# Shaping a nanobody against a bacterial TIR domain

Our target is a bacterial TIR domain-containing protein. The site is a patch of helices and loops where hydrophobic side chains lie among charged ones.

Here is the target: MKVFISHAEADEELAKRIADTLQNAGLEVWDHRREILPGDNWADKVAQALRESNAMVVLLTPAALHSSWVRREIEYALGQKTYSKRLIPVLVGPPEEISEDDVPWILRYLNMIRLTKPEQKKNLKEITEALLAVAEA

And here is the starting nanobody: QLQLVESGGGLVQAGGSMRLSCAASGSIIGYGMGWHRQAPGKQRELVAAIVRSFTIDDDSVKGRFTISRDNTKNTVYLQMNSLKVEDTAVYYCARGGIFSTSDAFYWGQGTQVTVSS

Folding the sequences together gives this model.
Amino acid sequence: MKVFISHAEADEELAKRIADTLQNAGLEVWDHRREILPGDNWADKVAQALRESNAMVVLLTPAALHSSWVRREIEYALGQKTYSKRLIPVLVGPPEEISEDDVPWILRYLNMIRLTKPEQKKNLKEITEALLAVAEA
Amino acid sequence: QLQLVESGGGLVQAGGSMRLSCAASGSIIGYGMGWHRQAPGKQRELVAAIVRSFTIDDDSVKGRFTISRDNTKNTVYLQMNSLKVEDTAVYYCARGGIFSTSDAFYWGQGTQVTVSS
């Protein structure tokens, strides 16, 4: 199982911490810091990463909900059998900052995780557990 | 304005099968389609949904109901197998955009399914 983390640019630091947490748990994670070299076409490398991955974690922040890149990545995963049941929406923040009512309806019916306090390592472990659970399926 | 028309409901014995159809007056390509149900005295609940290659089914119907679609006919189906008395409800077809919220859905008028013991 190779994991792609879909996120808005503003959420890069959280995405890095999640990627590190998943890698420390033995999961393979696509990391643009290692996979994209000087001179590479970024869009082509992201497209290749999406084809090579078969699980997705989506960081749902206000920025992500308005990102055309995040929307396109979600649509890709929804169109691929390889991502079946391996799309994990992560709602970042407490309900007063981001509501479930703002989440696309299809994602709300998936196994959505709320990450109320993303700075706490114990909360990032829930994402690892969800991915390991769907890997057994 | 989009119209959704459900059909195929009726009376069926427990353990039986039934297929519901939902004909859309416009394209369903690029949209999420769903079946919801409302049993007497209960709130409307999602039964199954389909978006592109993704399908979702509620745990109460898992393994018994299958959602599918025919894009050339603008029609969505719900194949219901191993029916139980608890499946008795009005079944509604719905359409929403992939990134819509639930309040942006178009709804059909519903079709009654009655499962007798």
């Amino acid at each position: 199982m190779k994991v792609f983390i879909s996120h808005a640019e503003a959420d890069e630091e959280l995405a890095k911490r999640i990627a590190d947490t998943l890698q420390n748990a033995g999961l393979e994670v696509w990391d643009h810091r290692r996979e994209i070299l000087p001179g590479d076409n970024w869009a082509d490398k992201v497209a290749q990463a999406l084809r090579e991955s078969n699980a997705m974690v989506v960081l749902l922040t206000p920025a992500a909900l308005h990102s055309s890149w995040v929307r396109r990545e979600i649509e890709y995963a929804l169109g691929q059998k390889t991502y079946s049941k391996r799309l994990i929406p992560v709602l970042v923040g407490p309900p007063e900052e981001i509501s479930e009512d703002d989440v696309p309806w299809i994602l709300r019916y998936l196994n959505m995780i709320r990450l109320t306090k993303p700075e706490q390592k114990k909360n990032l472990k829930e994402i690892t557990e969800a991915l390991l659970a769907v890997a057994e399926a | 304005q989009l119209q959704l028309v459900e059909s195929g409901g009726g009376l069926v014995q427990a353990g039986g099968s039934m297929r519901l159809s939902c004909a859309a007056s416009g394209s369903i390509i690029g949209y999420g389609m769903g079946w919801h149900r409302q049993a007497p005295g209960k709130q409307r609940e999602l039964v199954a949904a389909i978006v592109r290659s993704f399908t979702i089914d509620d745990d109460s119907v898992k393994g018994r109901f299958t959602i599918s679609r025919d894009n050339t006919k603008n029609t969505v189906y719900l194949q219901m197998n191993s029916l139980k008395v608890e499946d008795t409800a009005v079944y509604y077809c719905a359409r929403g955009g992939i990134f819509s919220t639930s309040d942006a859905f178009y709804w059909g008028q519903g079709t009654q399914v009655t499962v007798s013991s």

Numbering runs sequentially along each chain, without an antibody scheme. The nanobody's CDR2 loop covers target Leu78, Ile106 and Leu110, while CDR3 lies along target Trp105. Nothing here has been assayed; all structures and effects on binding are computed. We compare each mutant with the template, meaning the best design so far.

## Arg52Leu and Gly97Glu

This pair, compared with the start, is predicted to enhance affinity greatly. In CDR2, Leu52 keeps arginine's contacts with target Leu78 and Gly79 and adds Glu75. In CDR3, Glu97 retains a backbone hydrogen bond to target Trp105, and binder Ile98 gains another. Leucine may suit the nonpolar surface better, but we cannot divide the credit. Both mutations enter the template.

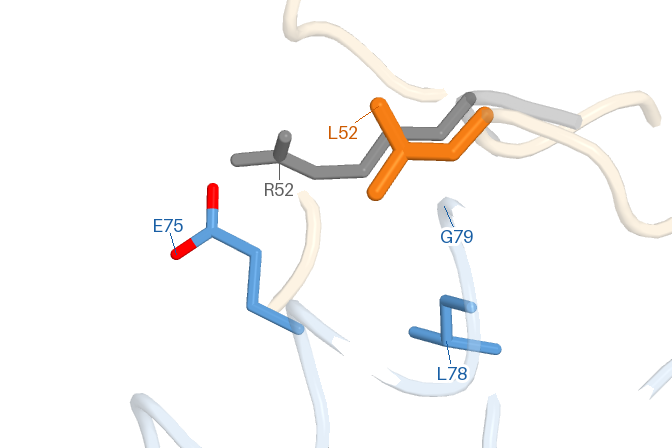
Arg52Leu is shown with the old side chain gray, the new one orange, and target Glu75, Leu78 and Gly79 blue. The close-ups each come from a single predicted structure, whose polar contacts are dashed; only those that persist from model to model count as bonds in the text.

## Leu52Asn and Phe54Leu

In this mutant, predicted binding is weaker than in the template. Polar Asn52 touches only target Gly79. Leu54 picks up target Ile106 but gives up Tyr83, Ser84 and Leu87. The lost CDR2 packing probably outweighs a new hydrogen bond from binder Ser53, and the template stays.

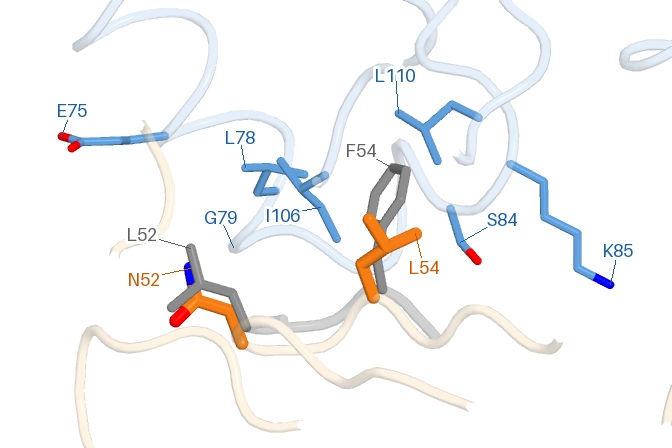
Leu52Asn and Phe54Leu appear with target Leu78, Gly79, Ile106 and Leu110.

## Val51Met and Phe54Tyr

The modelled effect of this pair on binding is a reduction from the template. Met51 trades target Trp105 for Leu78. Tyr54 hydrogen-bonds to the backbone of target Lys85 but leaves Tyr83, and binder Ile98 loses its bond to target Trp105. New hydrogen bonds, then, need not mean a better design.

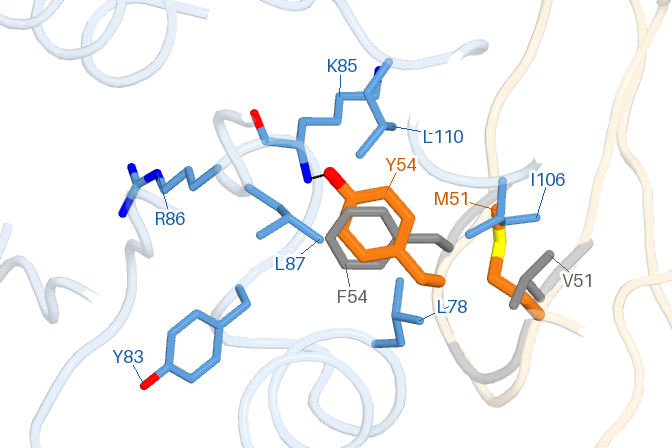
Val51Met and Phe54Tyr sit among target Leu78, Tyr83, Lys85 and Ile106.

## Ser53Ala

Computed binding strength for Ser53Ala seems higher than for the template. Removing this CDR2 hydroxyl costs a hydrogen bond to target Gly79, but alanine keeps the backbone bond with target Leu78 and adds Gln80 to its packing against Gly79 and Lys81. Perhaps the hydroxyl never repays the cost of shedding its water. We carry Ala53 forward.

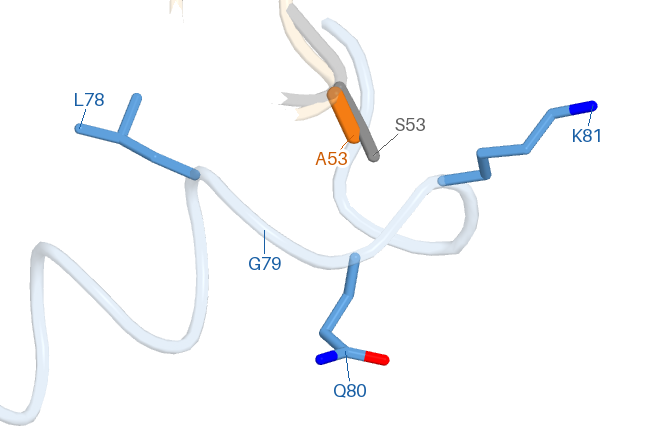
Ser53Ala faces target Leu78, Gly79, Gln80 and Lys81.

## Leu52Val and Ile56Val

Against the template, these mutations are predicted to reduce affinity sharply. Each removes one carbon from CDR2. Val52 no longer reaches target Leu78, and Val56 exchanges target Ile106 and Tyr109 for Leu110. Binder Ala53 also loses its backbone bond, suggesting that the whole loop sits less snugly.

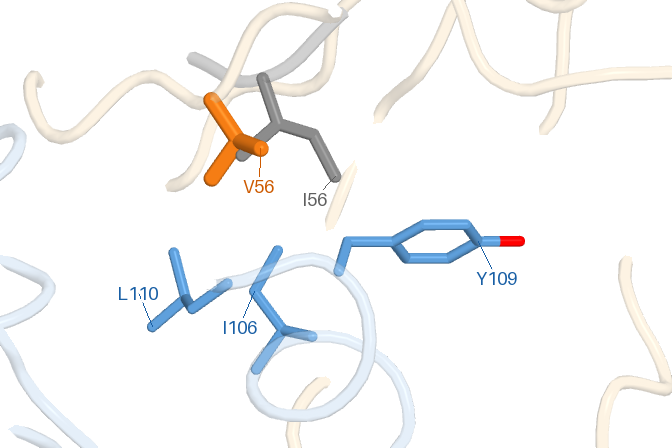
Ile56Val is drawn beside target Ile106, Tyr109 and Leu110.

## Ser100Trp and Thr101Asp

In this CDR3 mutant, modelled binding is far weaker than in the template. Ser100 and Thr101 make backbone hydrogen bonds to target Trp105 and Arg108, respectively, and both bonds disappear. The bulky tryptophan lies against target Arg71 instead, while the aspartate only grazes target Trp105. Side chains can apparently decide whether a backbone gets to pair.

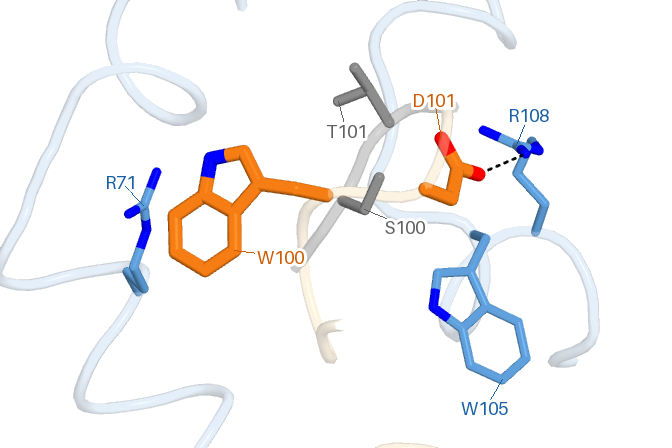
Ser100Trp and Thr101Asp appear with target Arg71, Trp105 and Arg108, the old binder overlaid on the new pose.

## Gly96Ala and Thr101Val

Judged against the template, the predicted effect on binding is an improvement. Glycine has no steady contact, whereas the methyl of Ala96 gives CDR3 another point of packing on target Trp105. Val101 keeps threonine's contact with target Asp102 and its backbone bond to Arg108, though it loses Val103. Either mutation could be responsible, and both join the template.

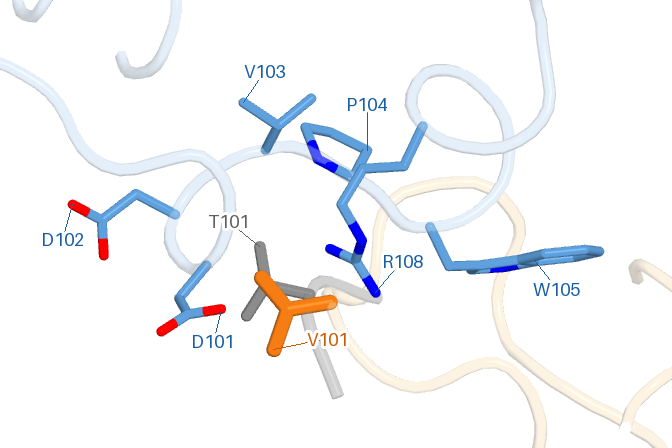
Thr101Val is shown near target Asp102, Val103, Trp105 and Arg108.

## Ile56Glu

Computed binding strength for Ile56Glu seems far lower than for the template. The glutamate still touches target Tyr109 and even forms a salt bridge with target Lys85, but binder Phe54 loses target Tyr83 and Ser84. A charge beside this hydrophobic patch probably costs more than the salt bridge returns.

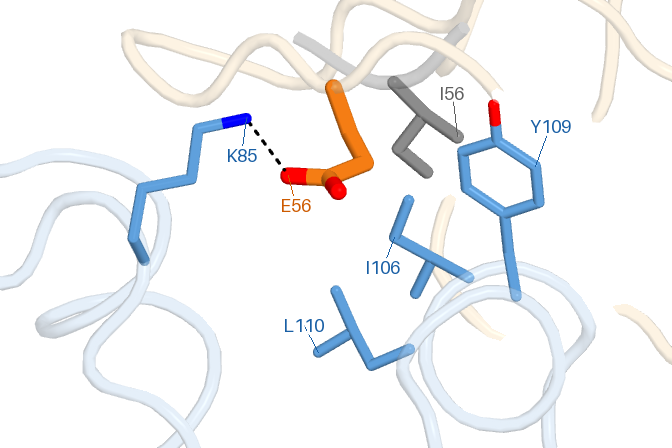
Ile56Glu lies among target Lys85, Ile106, Tyr109 and Leu110.

## Leu52Ile and Ile98Phe

This pair is predicted to leave affinity far below the template's. Ile52 touches the same target residues as leucine. Phe98 rests on target Glu75, but the backbone bond from this position to target Trp105 is gone. Binder Ala53 and Phe54 also shed contacts, so the cost may be spread across both loops.

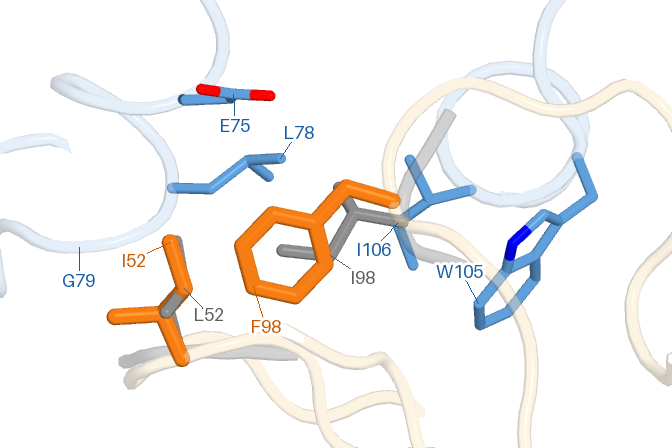
Leu52Ile and Ile98Phe appear with target Glu75, Leu78, Gly79 and Trp105.

## Ala53Val and Ile98Leu

Here the expected hold on the target is much weaker than in the template. Val53 keeps alanine's contacts, although binder Phe54 slips from target Tyr83. Leu98, like phenylalanine, swaps the bond to target Trp105 for packing on Glu75. That repetition suggests isoleucine's shape helps position the CDR3 backbone.

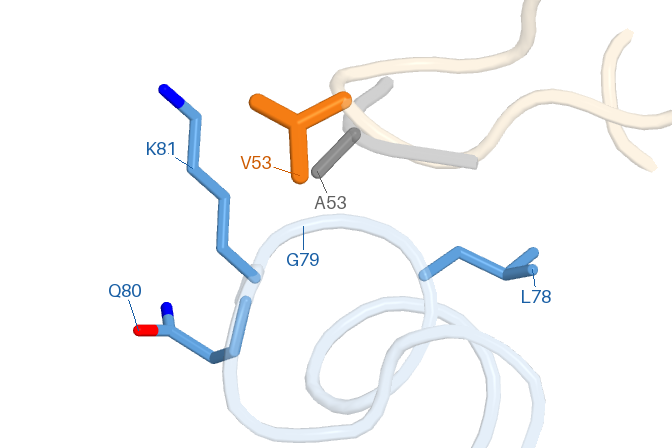
Ala53Val is drawn against target Leu78, Gly79, Gln80 and Lys81.

## Ala96Leu and Ser102Ile

The computed effect on binding is a large reduction from the template. Leu96 still meets target Trp105, and Ile102, like serine, only brushes it. Elsewhere, binder Asp103 loses its hydrogen bond and packing with target Tyr109. The added bulk may push CDR3 out of place.

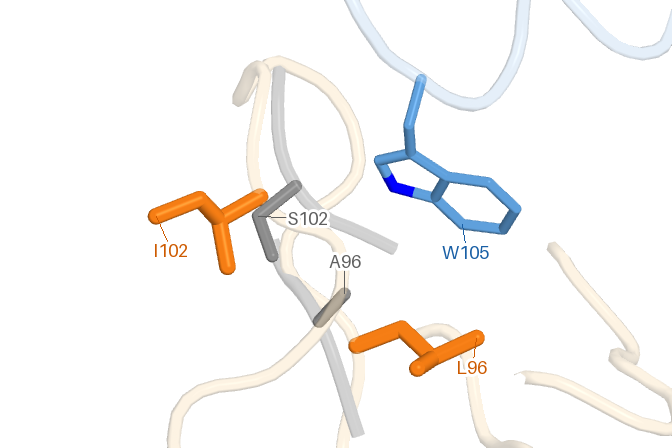
Ala96Leu and Ser102Ile are shown with target Trp105.

## Phe99Asp and Val101Trp

Predicted binding strength for this mutant seems far lower than for the template. There, Phe99 spreads across target Arg71, Ile74, Glu75 and Pro104, and Val101 touches target Asp102. The mutant cannot be placed reliably, so we have no new contacts to read. Losing the ring at 99 and crowding position 101 are both plausible causes.

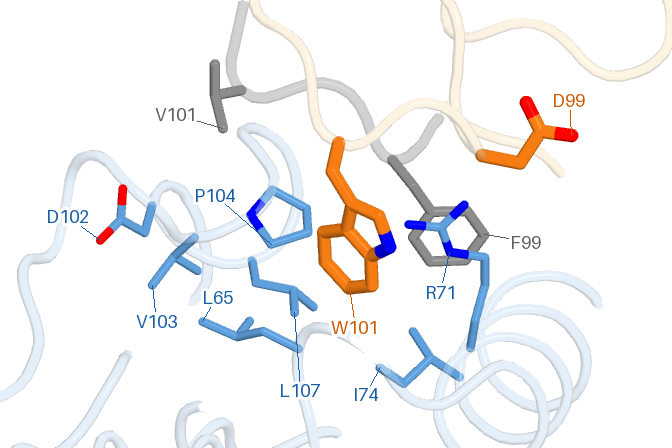
Phe99Asp and Val101Trp are overlaid on the template's pose, near target Arg71, Ile74, Asp102 and Pro104.

## Val51Phe and Phe54Leu

Compared with the template, this pair is expected to reduce affinity greatly. Phe51 reaches target Leu78 but leaves Trp105. Leu54 touches only target Ile106, abandoning the pocket that phenylalanine fills, and both CDR2 backbone bonds to target Leu78 vanish. A ring at 51 apparently cannot stand in for one at 54.

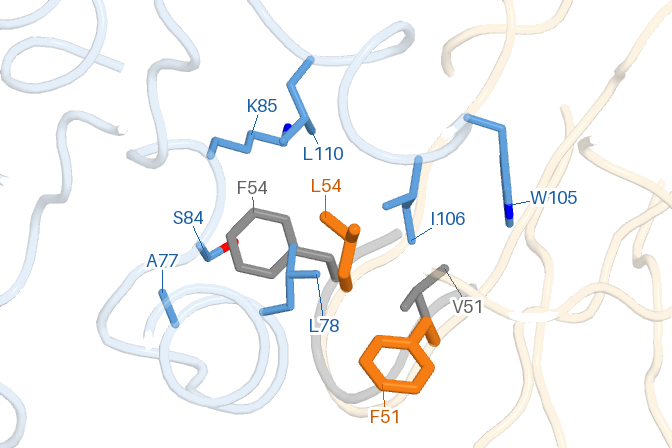
Val51Phe and Phe54Leu appear with target Leu78, Trp105, Ile106 and Leu110.

## Val51Ala and Val101Thr

In this mutant, modelled binding is far weaker than in the template. The shorter Ala51 keeps target Ile106 but loses Trp105. Thr101 touches more than valine does, adding target Val103 and Pro104, yet binder Asp103 lets go of target Trp105 and Tyr109. Looser packing around those two rings may explain the result.

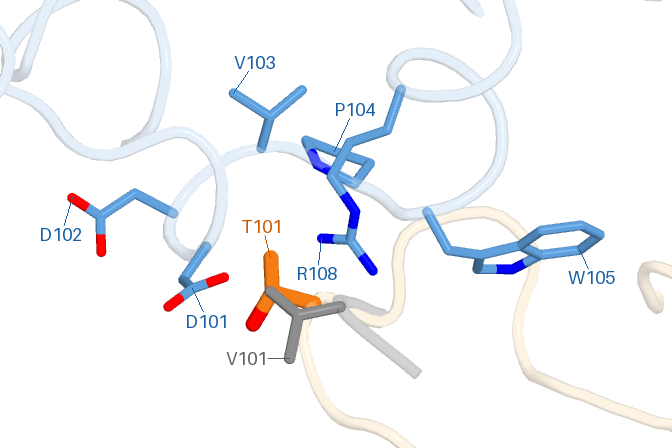
Val101Thr sits beside target Asp102, Val103, Pro104 and Arg108.

## Phe54Met and Ser100Thr

The predicted effect on binding, judged against the template, is a reduction. Met54 retains target Leu78, Leu87 and Leu110 but misses Tyr83 and Ser84, so a flexible chain may only partly replace the ring. Thr100 keeps its backbone bond to target Trp105 and adds packing there, while binder Asp103 again loses its contacts.

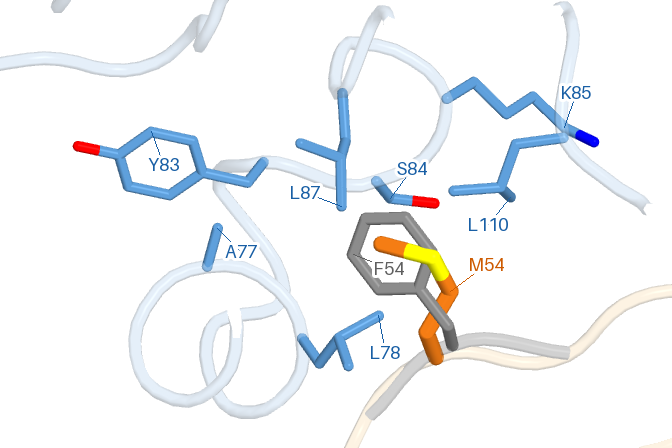
Phe54Met lies among target Leu78, Tyr83, Ser84, Leu87 and Leu110.

## Leu52Phe and Glu97Lys

Computed binding strength for this pair seems much lower than for the template. Both positions keep their partners, while binder Ala53 and Phe54 lose some packing. The larger ring may shift CDR2, or the reversed charge may be unfavorable; the contacts do not settle it.

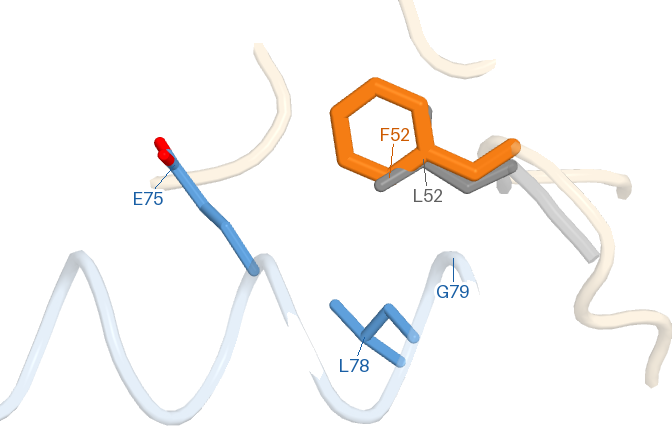
Leu52Phe faces target Glu75, Leu78 and Gly79.

## Ala53Gln and Ala96Tyr

These mutations are predicted to reduce affinity steeply from the template's level. Gln53 and Tyr96 touch the same target residues as the alanines they replace. As in the mutant carrying Leu96, binder Asp103 parts from target Tyr109, which hints that there is little spare room at 96.

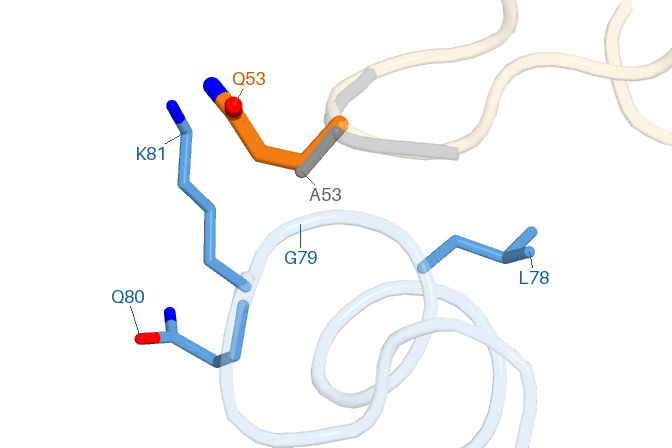
Ala53Gln is shown beside target Leu78, Gly79, Gln80 and Lys81.

## What this target wants from a binder

The best design in the series carries Arg52Leu, Ser53Ala, Gly96Ala, Gly97Glu and Thr101Val. It is predicted to bind far better than the start, with a confidently modelled interface.

Here is its sequence: QLQLVESGGGLVQAGGSMRLSCAASGSIIGYGMGWHRQAPGKQRELVAAIVLAFTIDDDSVKGRFTISRDNTKNTVYLQMNSLKVEDTAVYYCARAEIFSVSDAFYWGQGTQVTVSS

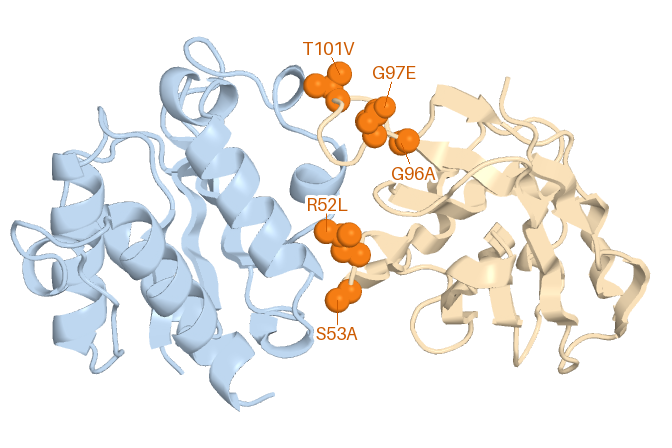
The whole complex shows the target in pale blue and the binder in pale orange, with side chains that differ from the start as orange spheres.

In the binder's CDR2, the predictions favor closely fitted nonpolar side chains: valine at 51, leucine at 52, a small alanine at 53 and isoleucine at 56. They also favor the ring of Phe54 in the pocket formed by target Leu78, Tyr83, Ser84, Leu87 and Leu110.

In CDR3, they favor backbone hydrogen bonds from Glu97, Ile98 and Ser100 to target Trp105, with a small Ala96 alongside. Binder Phe99 supplies broad aromatic packing, Val101 a backbone bond to target Arg108, and Asp103 a hydrogen bond to target Tyr109.

They disfavor a negative charge at binder position 56, extra bulk at 53 and 96, and mutations that unseat those backbone bonds. Only Ser53Ala and Ile56Glu are tested alone, so the other preferences are inferences from paired mutations and modelled contacts.